# Mutating a minibinder against an Arsenicicoccus phosphodiesterase

The target was a phosphodiesterase from Arsenicicoccus: MTARPSPSALQVLRLVGSAAGGLGLAAGLGAVAVARRDNPLHAFGRVATGTLTVTADAPASGVPLLDHPDHHHCTVRRSRAMSLAHHGPDVMGVAVRIEGAADDGGPADLLLASTGTGGLSRWLLRPHLREDGGPLTTLLPQLGPRGAVWLRLDPAGRSAYDLSWSGTHDRWHRVGRLELDGPWGEDRPLRFAPVDRPLAGLRPPTWVRVLRRPAYQAAQHLTTPAPPPRKRRAP

The starting minibinder was: MKKYTKEELKELMEETFKKHIPGADKISDNFVDLFLEEIEEDETVEEIEEEVEMLADFAAKIVAQAPGMTVNEVFAFIAITLFQ

Modelled complex:
């Protein structure tokens, strides 16, 4: 008899689906699981440059980018998370690199996905038919000097987004607009690191860093079974 | 200095999870060990407690959609869906 496998993405999806009976949460979380499997079909990405203009007409967040009126050069990549077709329902993703916005004066990276925006629904991915079909959020918060911060982009036509932030149990505060310099261009092999390159004043929660650790995932058998221990090169 | 021992942090996490998820199972020693490794020197006790509260609240939202999930299954779900 083979050893029982540890929980896997498929086992977790089956558990959630069977217990919830097809609820919107289960469907959304299932789409996240597929999207986060490092989809090799990223051929549907598009890249553009643009400018984020922050007006800071909102309560202070404690995050310099959000609180100080300024202009920031950005590189933006949009994508379809499933990458199975050029059309049809999909979870939309937008990655933004904001120049000069990290603590070290280098770029800061954001990763956003199509989600809800309410108290429960902000924790759920939502499919849309078009890349500009609805709001995108960071899904998970980062921690600022005044508490947790979510970021949100709302498409404003085909060439712009409105930028907002929210705290825990807070409303969305619109603080700026990202306008693209021109039409979306061809995809490029850009690597975004939103956990390692957050906005100045933000950091990922400790539990996010733990769950992301390869040592955690291997010990819990959440991906491919842990590689066998490397044999020492002994005869 | 020391903000938490492993035993204190595990108790904090388990108490917090039980407030949000009646019947929550124990939190794995591996998770607690890695959490202690990841705590930054400048994090306060209040910040750590807020983070644990946030995680428990998020986990409760997942369990509300799939009653009967254990804490370990919730952590696996989060790790797979958001970081794989």
């Amino acid at each position: 008899m083979t050893a029982r496998p540890s929980p896997s993405a498929l086992q977790v999806l089956r558990l959630v689906g069977s217990a919830a009976g097809g609820l919107g949460l289960a469907a959304g979380l299932g789409a996240v699981a597929v999207a986060r499997r490092d989809n090799p079909l990223h051929a549907f990405g598009r890249v553009a440059t643009g400018t984020l203009t922050v007006t800071a007409d909102a309560p202070a967040s404690g995050v310099p980018l959000l609180d100080h009126p300024d202009h920031h050069h950005c590189t933006v990549r949009r994508s379809r998370a499933m990458s199975l077709a050029h059309h049809g329902p999909d979870v939309m993703g937008v990655a933004v690199r904001i120049e000069g916005a990290a603590d070290d004066g280098g770029p800061a990276d954001l990763l956003l996905a199509s989600t809800g925006t309410g108290g429960l629904s902000r924790w759920l991915l939502r499919p849309h038919l078009r890349e500009d079909g609805g709001p995108l959020t960071t899904l998970l918060p980062q921690l600022g000097p005044r508490g947790a911060v979510w970021l949100r982009l709302d498409p404003a036509g085909r060439s712009a987004y409105d930028l907002s932030w929210s705290g825990t149990h807070d409303r969305w505060h619109r603080v700026g607009r990202l306008e693209l310099d021109g039409p979306w261009g061809e995809d490029r092999p850009l690597r975004f690191a939103p956990v390692d390159r957050p906005l100045a004043g933000l950091r990922p929660p400790t539990w996010v860093r733990v769950l992301r650790r390869p040592a955690y995932q291997a010990a819990q058998h959440l991906t491919t079974p842990a590689p066998p221990p490397r044999k020492r090169r002994a005869p | 200095m020391k903000k938490y021992t492993k035993e204190e942090l595990k108790e904090l996490m388990e108490e917090t999870f039980k407030k949000h998820i009646p019947g929550a199972d124990k939190i794995s020693d591996n998770f607690v060990d890695l959490f202690l490794e990841e705590i930054e020197e400048d994090e306060t006790v209040e910040e750590i407690e807020e983070e644990v509260e946030m995680l428990a609240d998020f986990a409760a939202k997942i369990v509300a959609q799939a009653p009967g999930m254990t804490v370990n299954e919730v952590f696996a779900f989060i790790a797979i869906t958001l970081f794989q």

Every structure and outcome here reflects a computed view of the interface, not a lab measurement.

## The binder's helical face

The first candidate put Phe75→Ile/Phe83→Tyr into the starting design, the initial template. Both phenylalanines touched target Leu211, and Phe83 also met target Leu140, Val208 and Arg212. The predicted interface was far worse than the template's. Ile75 made only glancing contacts and Tyr83 moved to target Gln217. Its hydroxyl may have suited the greasy site poorly, though either mutation could have been responsible.

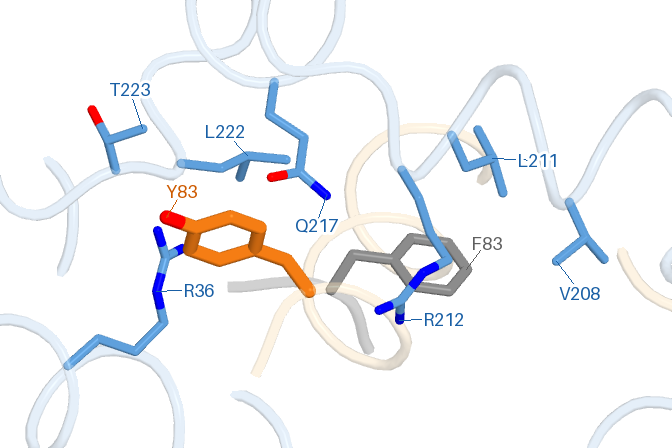
Phe83→Tyr near target Val208, Leu211 and Gln217, with the old side chain gray, the new one orange and target residues blue. Here and below, any dashes link polar atoms that lie close in one sampled model; the text goes by what most predictions agree on, which may be fewer bonds.

Next came Phe35→Tyr/Thr81→Glu. Phe35 lay against target Thr206, Trp207 and Val210, and Thr81 against target Leu29 and Val32. Predicted binding stayed about put. Tyr35 kept the same partners, as a similar ring might, while Glu81 shifted to target Val12.

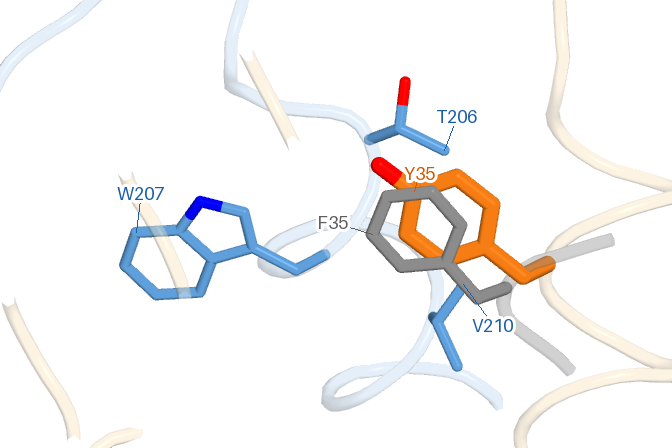
Phe35→Tyr beside target Thr206, Trp207 and Val210.

Phe31→Trp/Leu55→Ile changed a ring touching target Val210, Leu211 and Tyr216, and a leucine touching target Trp207. Modelled binding weakened sharply. The binder could no longer be placed reliably, so a poor fit of the larger ring or the branched isoleucine was only a guess.

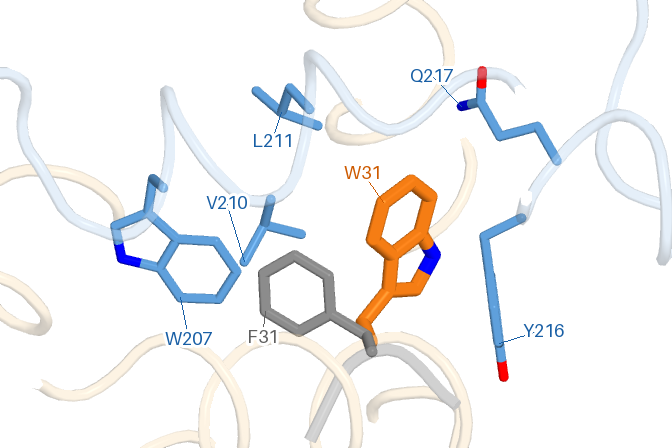
Phe31→Trp with target Val210, Leu211 and Tyr216.

Gln65→Phe replaced a residue that grazed target Ala19, Ala20 and Leu25. Predicted affinity stayed roughly where it was. Phe65 found target Leu124 while binder Glu47 lost its salt bridge to target Arg203, possibly an even trade.

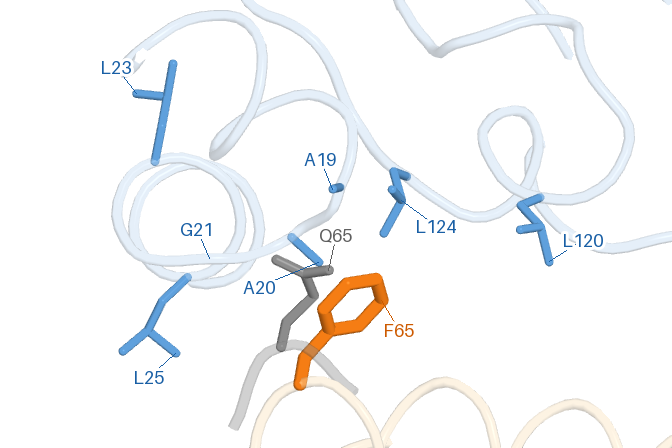
Gln65→Phe near target Ala19, Leu25 and Leu124.

Phe35→Tyr/Met54→Leu revisited the ring beside target Trp207 and replaced a methionine resting on target Pro141. Grafting the pair onto the template improved its predicted grip, and both were carried forward. Tyr35 kept the ring's contacts, Leu54 met target Ala148, and binder Glu51 gained a backbone hydrogen bond with target Trp207. The less flexible leucine may have seated helix 3 better, but it was never tried alone.

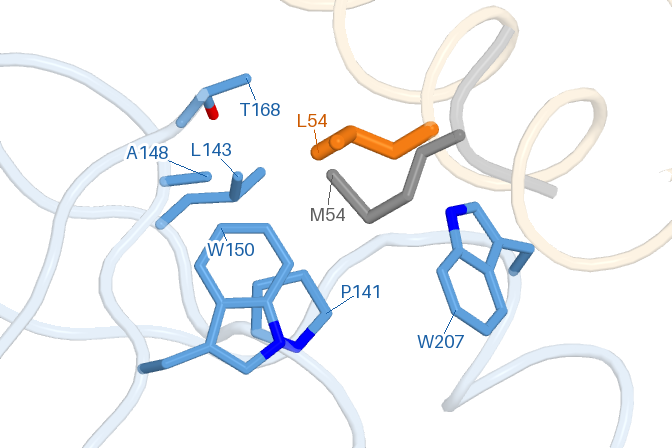
Met54→Leu among target Pro141, Ala148 and Trp207.

Ile80→Lys put a charge where isoleucine had touched target Leu222. The modelled interface was about as good as the template's. Lys80 only brushed target Gln217, but the binder shifted and gained contacts from target Leu222 to Thr224, which perhaps compensated.

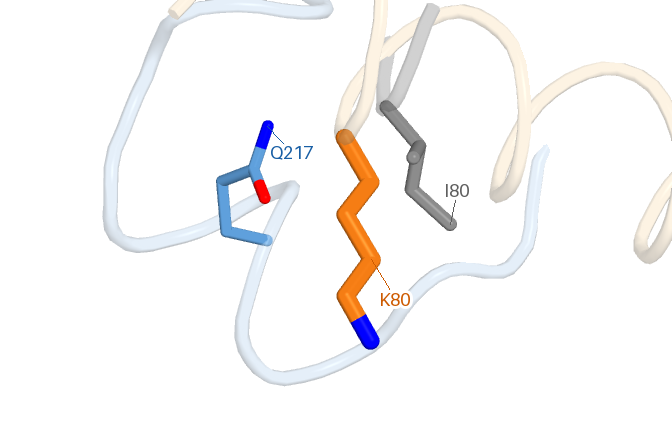
Ile80→Lys near target Gln217, with the old binder overlaid on the new pose.

Phe75→Tyr added a hydroxyl to the ring against target Leu211. Predicted binding went down steeply. Tyr75 still touched that leucine, but binder Phe31 no longer did, suggesting that the polar addition disturbed a shared hydrophobic cluster.

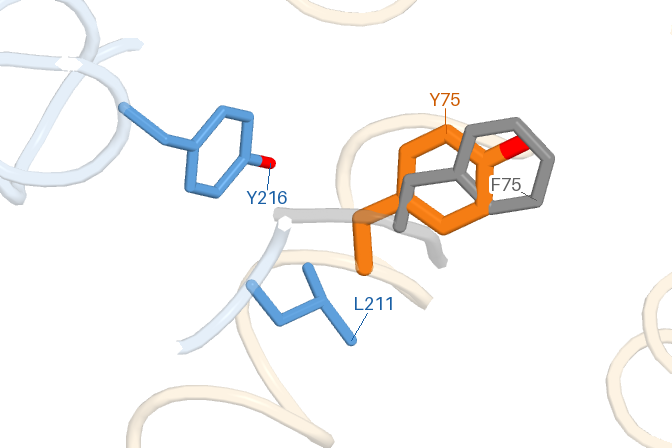
Phe75→Tyr beside target Leu211 and Tyr216.

## Helix 3 and the following loop

In Asp57→Glu/Gly68→Ser, the aspartate had skimmed target Trp123 and the glycine had no steady partner. Predicted binding improved, and this became the template. The new residues made only light contacts, Glu57 with target Trp123 and His169, and Ser68 with target Leu15 and Ala19. The benefit may have been indirect, since binder Met69 and Phe77 gained contacts with target Val16 and Val12, and binder Ala76 a backbone hydrogen bond with target Tyr216.

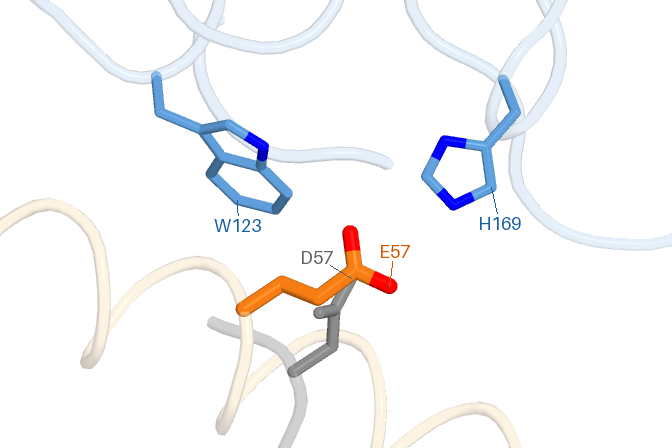
Asp57→Glu near target Trp123 and His169.

Glu57→Ser/Gln65→Asn shortened that glutamate and a glutamine that now lay on target Leu25, its backbone hydrogen-bonded to that of target Gly22. Predicted affinity fell a long way. Ser57 had no steady contact and Asn65 only grazed target Ala19, so the shorter side chains probably lacked reach.

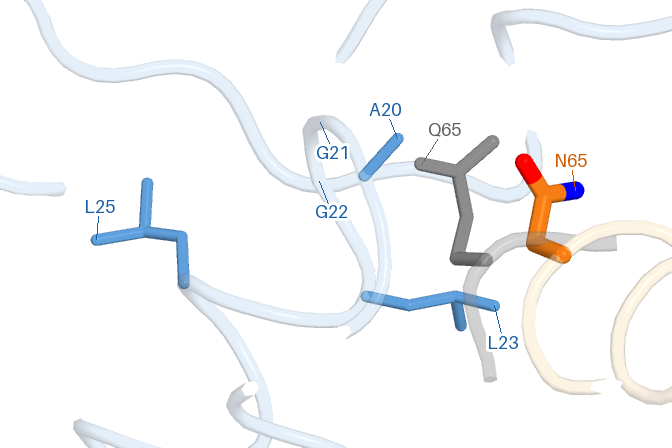
Gln65→Asn beside target Gly22 and Leu25.

Thr70→Tyr enlarged a loop residue with no regular target partner. It greatly loosened the template's modelled grip. Tyr70 scarcely reached target Arg4, while the binder shifted and its Phe31 left target Leu211. The new contact alone did not explain the loss.

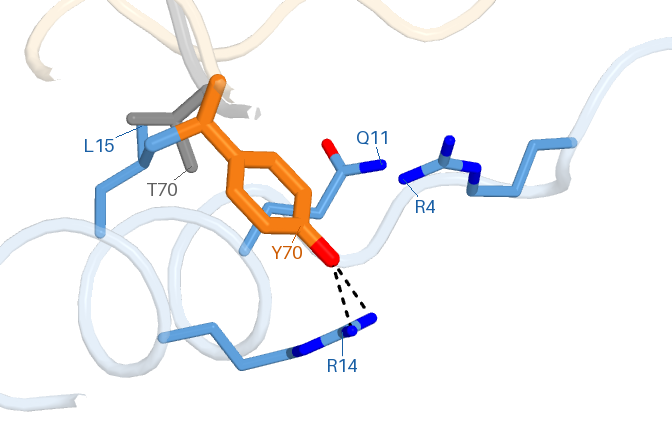
Thr70→Tyr near target Arg4 and Arg14, with the old binder overlaid on the new pose.

Ala66→Gly/Met69→Tyr altered an alanine skimming the target's Ala19 to Gly22 loop and a methionine on target Leu15 and Val16. The predicted interface was much poorer than the template's. The binder moved, leaving Gly66 without steady contact and Tyr69 just brushing target Arg14. A floppier loop, a bulky ring or both may have undone the packing.

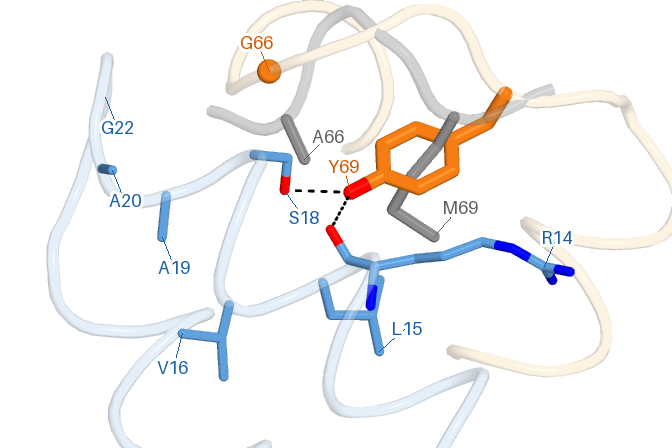
Ala66→Gly/Met69→Tyr with target Arg14, Leu15, Val16 and Ala19.

## The C-terminal end

With Asn72→Phe/Leu82→Trp, the outgoing asparagine had grazed target Tyr216 and the leucine had touched target Leu139. Computed binding went down heavily. Phe72 found no steady partner, and Trp82 met target His42 and Ala81 in a shifted pose. Accommodating the extra bulk may have pulled binder Met69 and Ala76 off their partners.

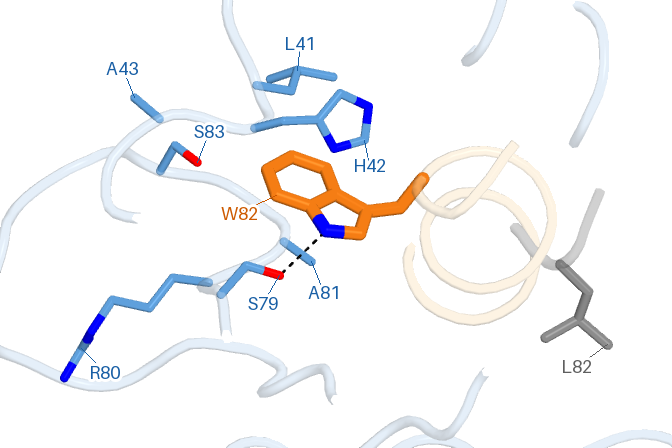
Leu82→Trp near target His42 and Ala81, with the old binder overlaid on the new pose.

Gln84→Asn shortened the terminal residue, which lightly touched target Gln217. Predicted binding held about steady. Asn84 hydrogen-bonded to target Thr224, but a bond at a mobile chain end probably added little.

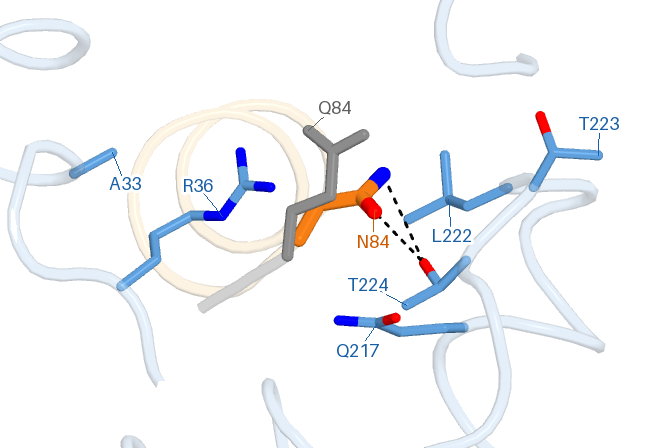
Gln84→Asn near target Gln217 and Thr224.

## Helix 3 and its neighbours

Lys61→Gln removed a charge lying against target Leu120 and Trp123. Predicted affinity rose, and the mutation joined the template. Gln61 kept both partners, and binder Glu50 gained contact with target Gly147. A neutral side chain plausibly suited this hydrophobic patch better.

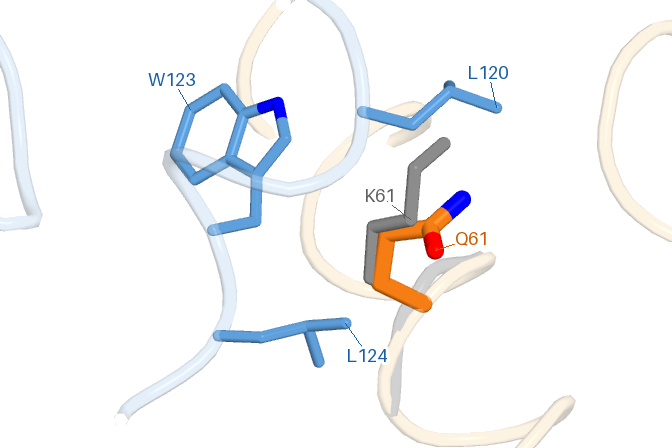
Lys61→Gln beside target Leu120, Trp123 and Leu124.

Leu54→Tyr/Phe58→Arg changed two residues on target Trp123. The leucine also touched target Pro141 and Ala148, and the phenylalanine target Leu140 and Trp207. The pair loosened the predicted grip severely. In a shifted pose, Tyr54 traded target Ala148 for Trp207, and Arg58 kept only target Trp123. A charge in this nonpolar site was a likely cost, though the tyrosine's share was unknown.

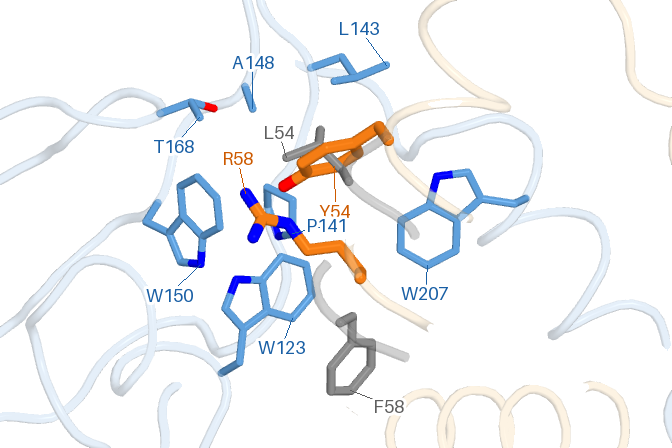
Leu54→Tyr/Phe58→Arg among target Trp123, Pro141 and Trp207.

Leu34→Phe/Glu51→Ser replaced a leucine on target Ala215 and Tyr216, and a glutamate that touched target Leu143, paired with target Arg203 and hydrogen-bonded to target Thr206 and Trp207. The modelled interface roughly matched the template's. Phe34 added target Arg213, and Ser51 kept the backbone-mediated hydrogen bonds. Binder Glu40 and Asp42 took up target Arg203, apparently covering for the lost salt bridge.

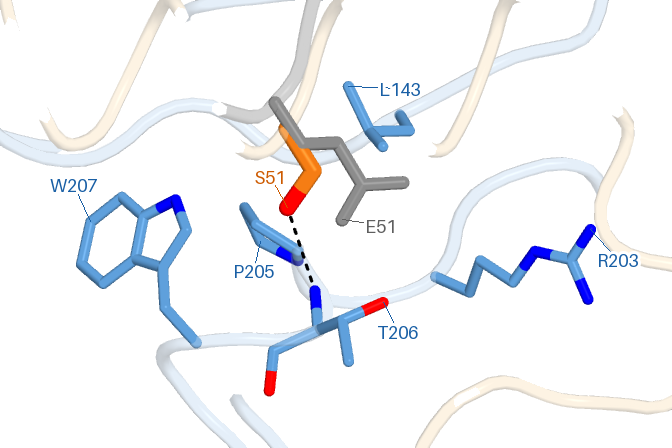
Glu51→Ser near target Arg203, Thr206 and Trp207.

Phe75→Ser removed a ring that by then only skimmed target Leu211 and Tyr216. Predicted binding went down. Ser75 grazed target Leu29, the pose changed, and binder Met69 left target Leu15 and Val16. The ring may therefore have mattered mainly by supporting the binder's shape.

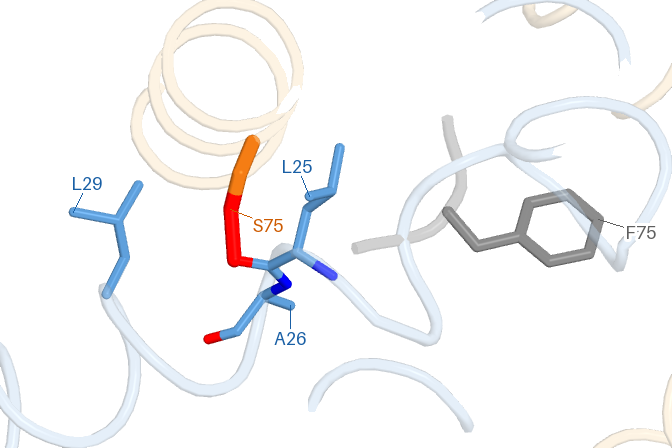
Phe75→Ser near target Leu25 and Leu29, with the old binder overlaid on the new pose.

Glu50→Leu replaced a residue that touched target Gly147 and hydrogen-bonded to the backbone of target Ala148. Predicted binding held roughly steady. Leu50 exchanged that bond for contact with target Leu143, seemingly a fair swap.

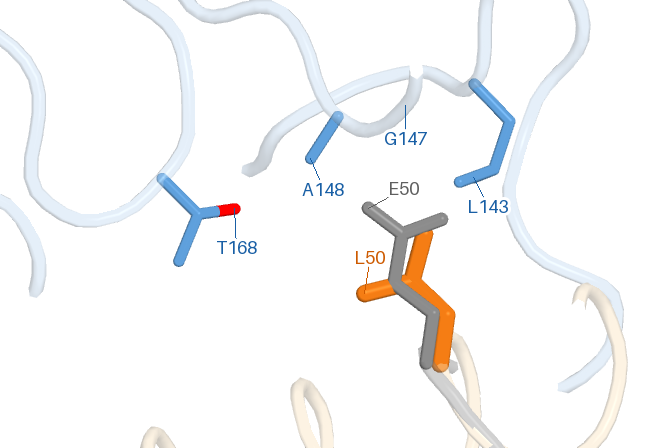
Glu50→Leu beside target Leu143, Gly147 and Ala148.

## The interface as a whole

The best design carried Phe35→Tyr/Met54→Leu/Asp57→Glu/Lys61→Gln/Gly68→Ser. Its interface was modelled confidently, and it was predicted to bind far better than the start.

Its sequence was: MKKYTKEELKELMEETFKKHIPGADKISDNFVDLYLEEIEEDETVEEIEEEVELLAEFAAQIVAQAPSMTVNEVFAFIAITLFQ

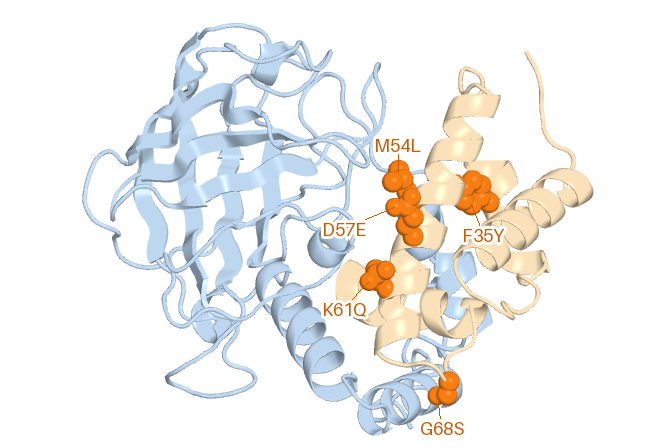
The final complex, with the target pale blue, the binder pale orange and the mutated side chains as orange spheres.

The predictions favored a broad hydrophobic face with an acidic edge. Binder Phe31 and Phe83 gathered around target Leu211, with phenylalanine preferred nearby at 75, and either phenylalanine or tyrosine served at 35. Around target Trp123, the favored binder residues were aliphatic Leu54, aromatic Phe58 and neutral Gln61. Binder Gln65, Met69 and Phe77 covered the target's N-terminal helices. Binder Glu37, Glu38, Glu40, Glu43 and Glu51 met target Arg203, Arg209 and Arg213, with some freedom in the pairing.

The predicted gains came from modest substitutions, and binder positions 50, 80 and 84 tolerated the single changes tried. The predictions disfavored polar residues at 75 and tyrosine at 70. On the weaker evidence of paired mutations, they also argued against a charge at 58, a hydroxyl at 83, shorter side chains at 57 and 65, and larger aromatics at 31, 69 and 82.